Remodelling a minibinder against an Xre family regulator

The target was an Xre family transcriptional regulator from Litoreibacter, or possibly one domain of it: MTKFGPHLQFWRKARRLSQLQLALEADVSSRHISFLETGRAQPSRAMIRHLSDILDVPNARRNELFDAAGFAPQHQRSALSDDHMQMVSGAMSALLSRHDPFPAVVLDPLWTLVQMNQSASKLFAMAGLGPGASLLDAAKTPGTAAQMIENWGEVGHHMLQRLRTESRAAGGILALDQAAEALVRDPDIAAYQPPAILPPIITTIYRSGPLRLPLFSTFVQFGGAEDLAISDLKIELMFPADPDAETLLRAL

The starting design was a 66-residue minibinder: MKKKVKKFNFKLIGTTSETLKIIEESLRDLIKETENEQHRQIWEQMLEAFLIAKEEQAKKEARRAS

The site on the target combined a strand running from Phe216 to Gly224, nearby hydrophobic residues such as Ile201, Leu237 and Phe239, and a helical face from His84 to Arg98. The binder laid its own strand alongside the target's, while its two helices covered the neighbouring surface. All structures were predicted, and the effect of each mutation was computed from them rather than measured. Each mutant was made from, and compared with, the best sequence so far, called the working design.

Mutant 1 combined p.Asn9Leu, p.Asp29Glu, p.His39Ser and p.Trp43Tyr. Asn9 had paired with the backbone of target Gly223, and Asp29 had formed a salt bridge with target Arg98. His39 and Trp43, in the second helix, had lain against the target helix around Ala91 and hydrogen bonded to its backbone. The modelled interaction became much weaker, and the starting design was retained. Leu9 and Glu29 preserved the pairing and the salt bridge, but Ser39 made no stable contact and Tyr43 packed without a hydrogen bond. Poorer anchoring of the second helix was a likely cause, although no mutation was tested separately.

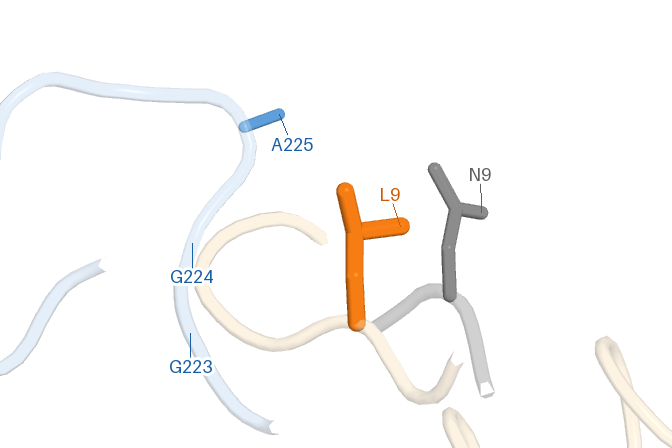
Mutation p.Asn9Leu near target Gly223, Gly224 and Ala225, with the old side chain gray, the new one orange and target residues blue. The close-ups each come from a single predicted structure, whose polar contacts are dashed; the text counts only contacts that most of the models share.

Mutant 2 carried p.Thr15Ile in the loop after the binder's strand, where threonine had rested on target Thr218. The modelled interaction grew stronger, and this became the working design. Ile15 packed against target Ile201 and Phe216, so exchanging a hydroxyl for more hydrocarbon probably suited this nonpolar patch. The strand pairing also changed, with binder Lys7 now bonded to target Gly223 and Asn9 to target Gln221.

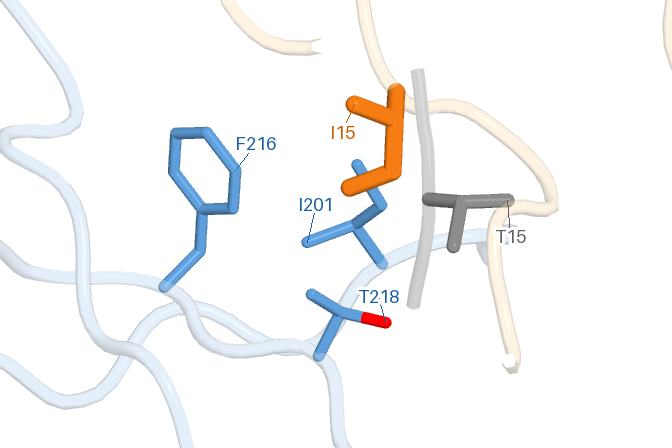
Mutation p.Thr15Ile with target Ile201, Phe216 and Thr218.

In mutant 3, p.Phe8Val replaced a strand residue that had packed on target Val220 and Phe222. The result was a much weaker modelled interaction, so Phe8 stayed. Val8 only grazed target Gln221, the binder shifted, and Lys7 lost its backbone bond. Valine is generally comfortable in strands, but here it seemed too short to replace the ring.

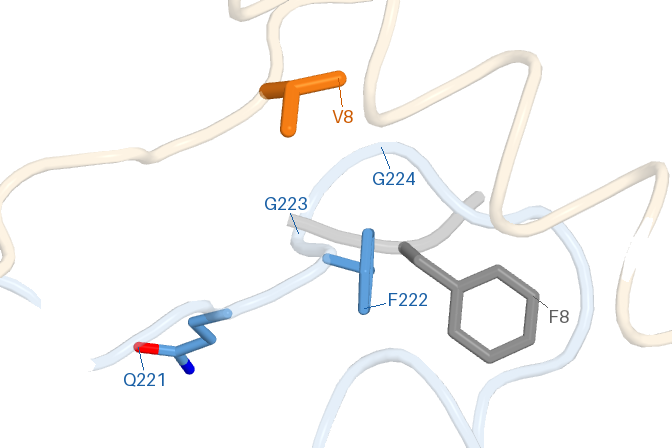
Mutation p.Phe8Val beside target Gln221 to Gly224, with the old binder superposed on the new pose.

Mutant 4 brought together p.Lys7Arg, p.Phe8Leu, p.Phe10Asn and p.Thr19Val. Lys7 had paired with target Gly223, and the two phenylalanines had covered target Val220, with Phe8 also reaching Phe222. Thr19, in the first helix, had touched target Phe216 and Phe239. The modelled interaction weakened sharply, and the mutant was discarded. Val19 packed on target Thr218 and Phe239, but the binder moved, positions 7, 8 and 10 lost steady contact, and the backbone bonds of Asn9 and Lys11 disappeared. Removing both rings together may have let the strand peel away.

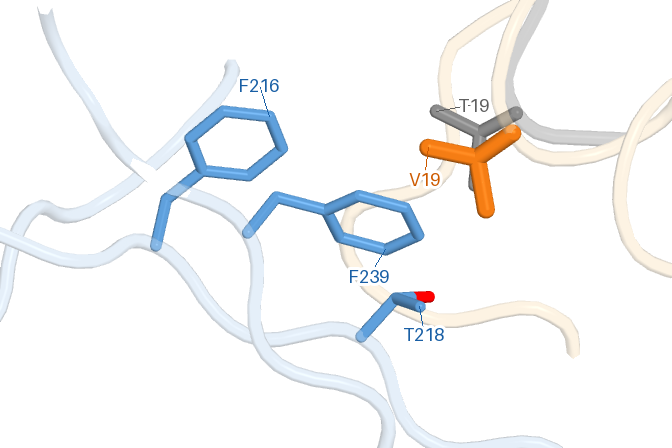
Mutation p.Thr19Val with target Phe216, Thr218 and Phe239, the old binder overlaid on the new pose.

Mutant 5, p.Phe8Tyr, added a hydroxyl to the ring lying on target Val220 and Phe222. This strengthened the modelled interaction, and the mutation was carried forward. Tyr8 packed on target Phe222 and Ile230, binder Phe10 also reached Phe222, and Lys6 met target His84. The pairing changed again, with Asn9 returning to target Gly223. Keeping the ring probably preserved hydrophobic cover, but no hydrogen bond from the hydroxyl appeared to explain the gain.

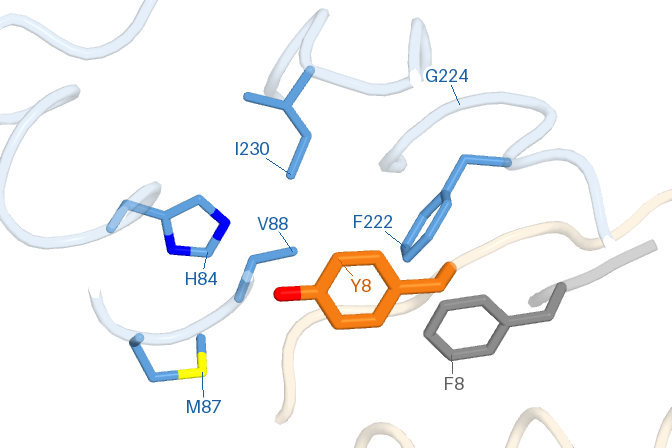
Mutation p.Phe8Tyr among target His84, Met87, Val88, Phe222 and Ile230, with the old binder superposed on the new pose.

Mutant 6 comprised p.Lys6Phe, p.Lys7Phe, p.Asn9Gln and p.Ile13Val. Lys6 had touched target His84 and Ala225 and formed a salt bridge with Asp227. Lys7, Asn9 and Ile13 had made backbone bonds along the target, at Glu226, Gly223 and Gly224, and Phe219, respectively. The modelled interaction was far weaker, and none of these mutations was kept. Phe6 lay on target His84 and Phe7 on Gly224 and Ala225, but the salt bridge and those backbone bonds were gone. The added rings apparently could not compensate for a poorly paired strand.

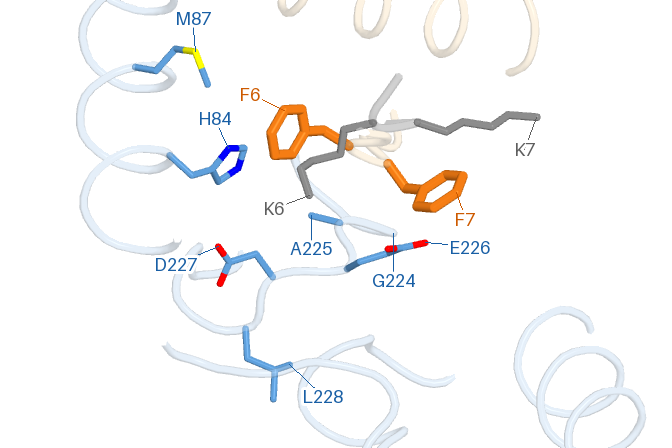
Mutations p.Lys6Phe and p.Lys7Phe near target His84, Met87 and Gly224 to Leu228.

Mutant 7 carried p.Lys4Arg near the binder's amino terminus, where lysine had made no lasting target contact. The modelled interaction became markedly weaker, so the lysine remained. Arg4 brushed target Ile54 and the binder shifted, separating Tyr8 from target Phe222 and Asn9 from its backbone partner Gly223. The contacts did not explain why so conservative a substitution moved the binder.

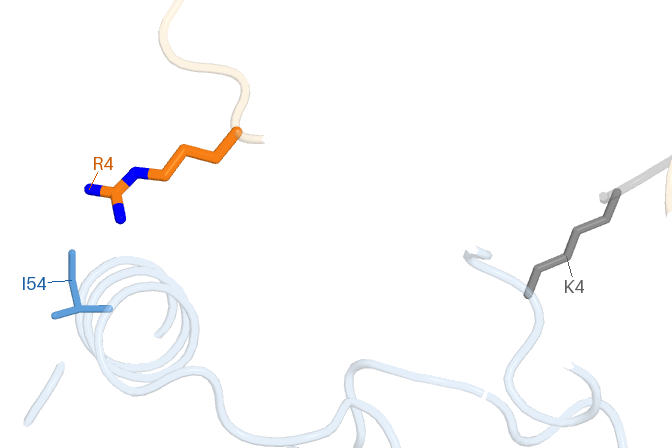
Mutation p.Lys4Arg and target Ile54, with the old binder overlaid on the new pose.

In mutant 8, p.Tyr8Ile replaced the side chain packed on target Phe222 and Ile230. A large weakening of the modelled interaction followed, and Tyr8 was retained. Ile8 scarcely reached target Gln221 and Phe222, and in the displaced binder Phe10 also lost Phe222. Together with the valine result, this suggested that position 8 needed the reach and flat face of a ring, and that hydrophobicity alone was insufficient.

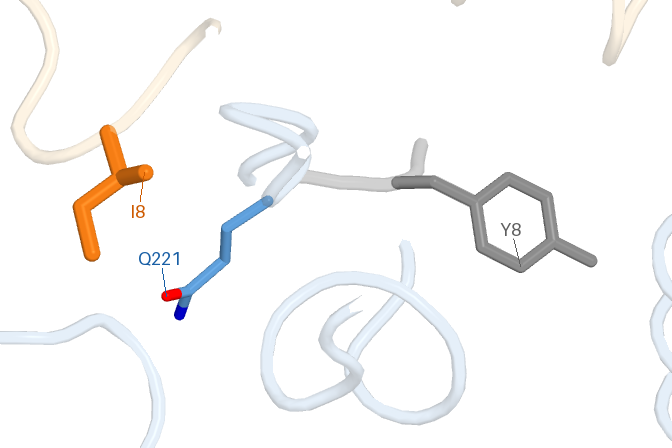
Mutation p.Tyr8Ile beside target Gln221, with the old binder superposed on the new pose.

Mutant 9 combined p.Lys6Tyr, p.Tyr8Phe, p.Ile13Glu and p.Thr19Ala. Lys6 had contacted target His84, Ala225 and Asp227, and Tyr8 had lain on Phe222 and Ile230. Ile13 had paired with target Phe219, while Thr19 had touched Phe216 and Phe239. The modelled interaction got stronger, and this mutant became the working design. In a shifted pose, Tyr6 hydrogen bonded to target His84 and packed on Phe222, Gly224 and Ala225. Phe8 covered target Val220 and Phe222, Glu13 rested on Pro200, and Ala19 kept both aromatic neighbours. Binder Lys4 now supplied the salt bridge to target Asp227. Tyr6 plausibly helped by offering both a ring and a polar group, but its contribution was not isolated.

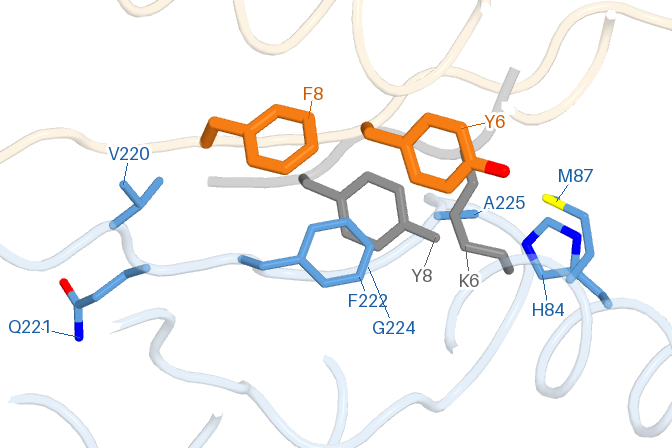
Mutations p.Lys6Tyr and p.Tyr8Phe with target His84, Met87, Val220, Phe222 and Ala225, the old binder overlaid on the new pose.

Mutant 10, p.Glu33Ile, changed a first-helix residue that had formed a salt bridge with target Arg98. The modelled interaction was essentially unchanged, and Glu33 stayed. Ile33 made only glancing contact with the arginine. The bridge probably contributed little, as is common for ion pairs that compete with water.

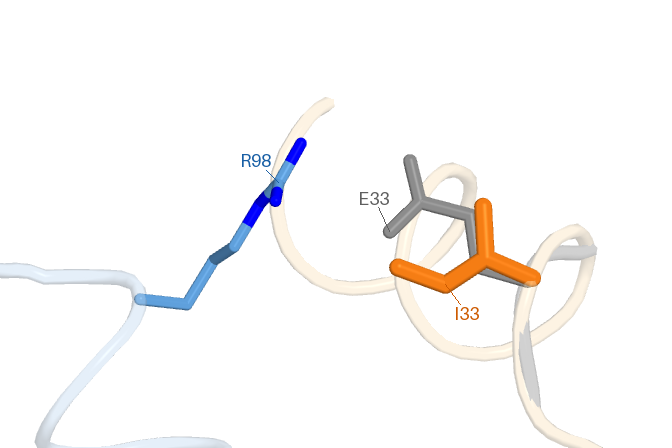
Mutation p.Glu33Ile and target Arg98.

Mutant 11 carried p.Lys11Arg. This strand lysine had bonded through its backbone to target Thr218 and Phe219 and packed on the latter. The modelled interaction held steady, and the mutation was not adopted. Arg11 reproduced these contacts, presumably because both residues offered the same backbone and a long, flexible side chain.

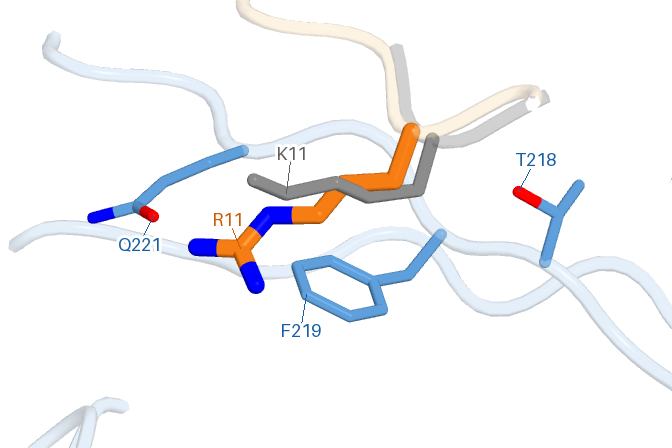
Mutation p.Lys11Arg with target Thr218, Phe219 and Gln221.

In mutant 12, p.Ile15Val shortened the loop residue resting on target Ile201, Phe216 and Thr218. The modelled interaction stayed about the same, leaving Ile15 in place. Val15 lost target Phe216 but kept the other contacts. Since valine resembles threonine in shape, nonpolar character seemed to matter more here than length.

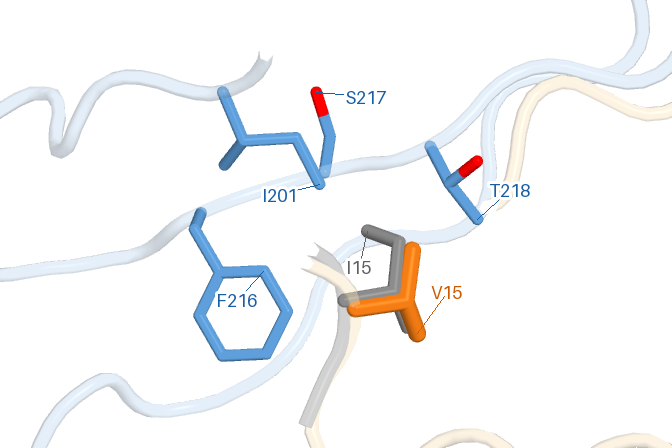
Mutation p.Ile15Val with target Ile201, Phe216, Ser217 and Thr218.

Mutant 13 introduced p.Lys7Arg alone. Lys7 had paired with target Gly223, its positive charge lying close to that of target Arg62. There was no appreciable change in the modelled interaction, and Lys7 was kept. Arg7 maintained the backbone bond without the close approach to Arg62, suggesting that the repulsion had been minor.

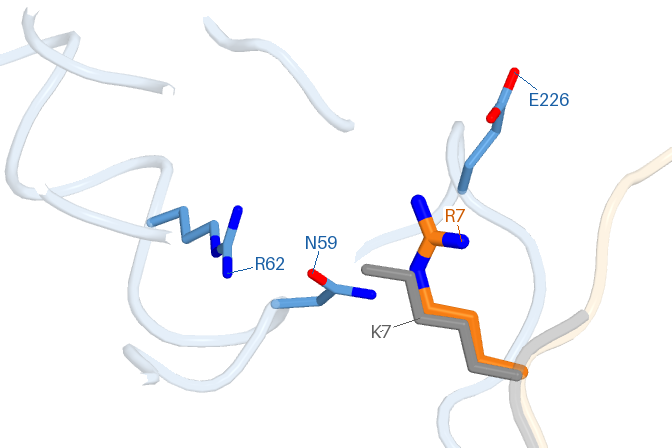
Mutation p.Lys7Arg near target Asn59, Arg62 and Glu226.

Mutant 14, p.Lys11Pro, altered the residue whose backbone had bonded to target Thr218 and Phe219. The modelled interaction remained comparable, and the working design stood. Proline, lacking an amide hydrogen, lost the backbone bond to target Phe219 but still packed on it and bonded to Thr218. This end of the pairing could apparently spare that bond.

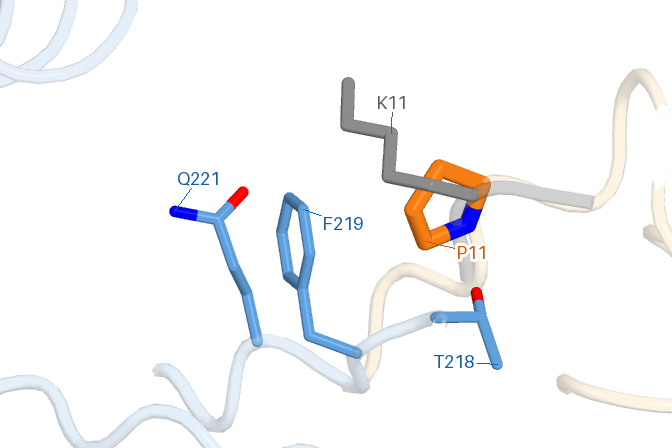
Mutation p.Lys11Pro with target Thr218, Phe219 and Gln221.

Mutant 15 joined p.Asn9Arg, p.Phe10Trp, p.Lys11His and p.Glu13Ile. Asn9 had paired with target Gln221, Phe10 had packed on Val220, Lys11 had bonded to Thr218 and Phe219, and Glu13 had touched Pro200. The modelled interaction was neither clearly stronger nor weaker, so the set was left out. Those contacts all persisted, while Trp10 also reached target Leu237 and His11 hydrogen bonded to Gln221. The additions either mattered little or were offset within the set.

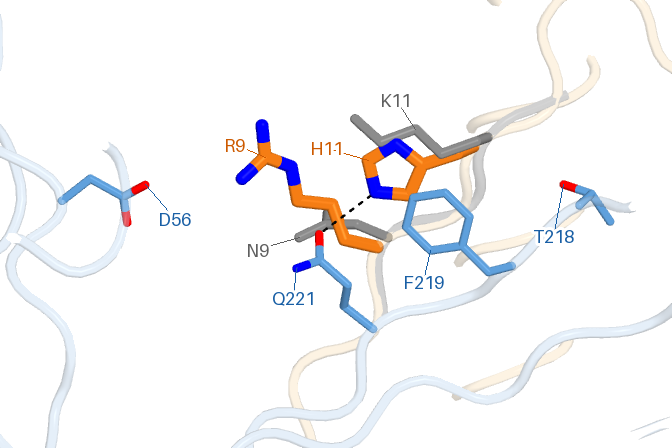
Mutations p.Asn9Arg and p.Lys11His near target Asp56, Thr218, Phe219 and Gln221.

Mutant 16 carried p.Asp29Ser in the first helix, where aspartate had only just reached target Arg98. The modelled interaction showed no real difference, and Asp29 remained. Ser29 hydrogen bonded to the arginine, probably exchanging one marginal polar contact for another.

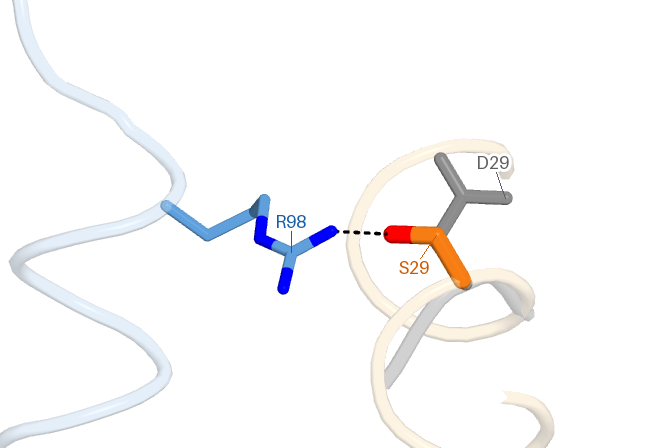
Mutation p.Asp29Ser and target Arg98.

The best design overall was mutant 9, with a confidently predicted interface and a modelled interaction far stronger than at the start. It differed from the starting design by p.Lys6Tyr, p.Ile13Glu, p.Thr15Ile and p.Thr19Ala, position 8 having returned to phenylalanine.

Its sequence was: MKKKVYKFNFKLEGITSEALKIIEESLRDLIKETENEQHRQIWEQMLEAFLIAKEEQAKKEARRAS

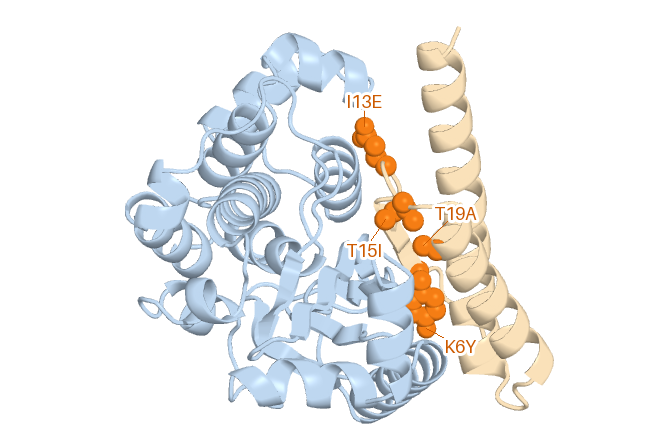
The final complex, with the target pale blue, the binder pale orange and side chains that differ from the start as orange spheres.

The predictions favored a binder strand paired along target Phe219 to Gly223, with an aromatic residue at position 8 against target Phe222. The best design flanked this with Tyr6 at target His84 and Phe10 on target Val220, though neither was tested alone. Position 15 favored isoleucine or valine near target Ile201. Binder Ala19, Ile22 and Ile23 provided nonpolar cover around target Phe239, while Leu30, Ile42 and Met46 met the target helix, as did His39 and Trp43, which both packed on it and hydrogen bonded to its backbone.

Position 11 tolerated varied side chains, and neither Asp29 nor Glu33 was individually needed near target Arg98. The predictions disfavored aliphatic residues at position 8, arginine at position 4 in the one background tested, and combinations that broke up the strand pairing or replaced His39 and Trp43 together.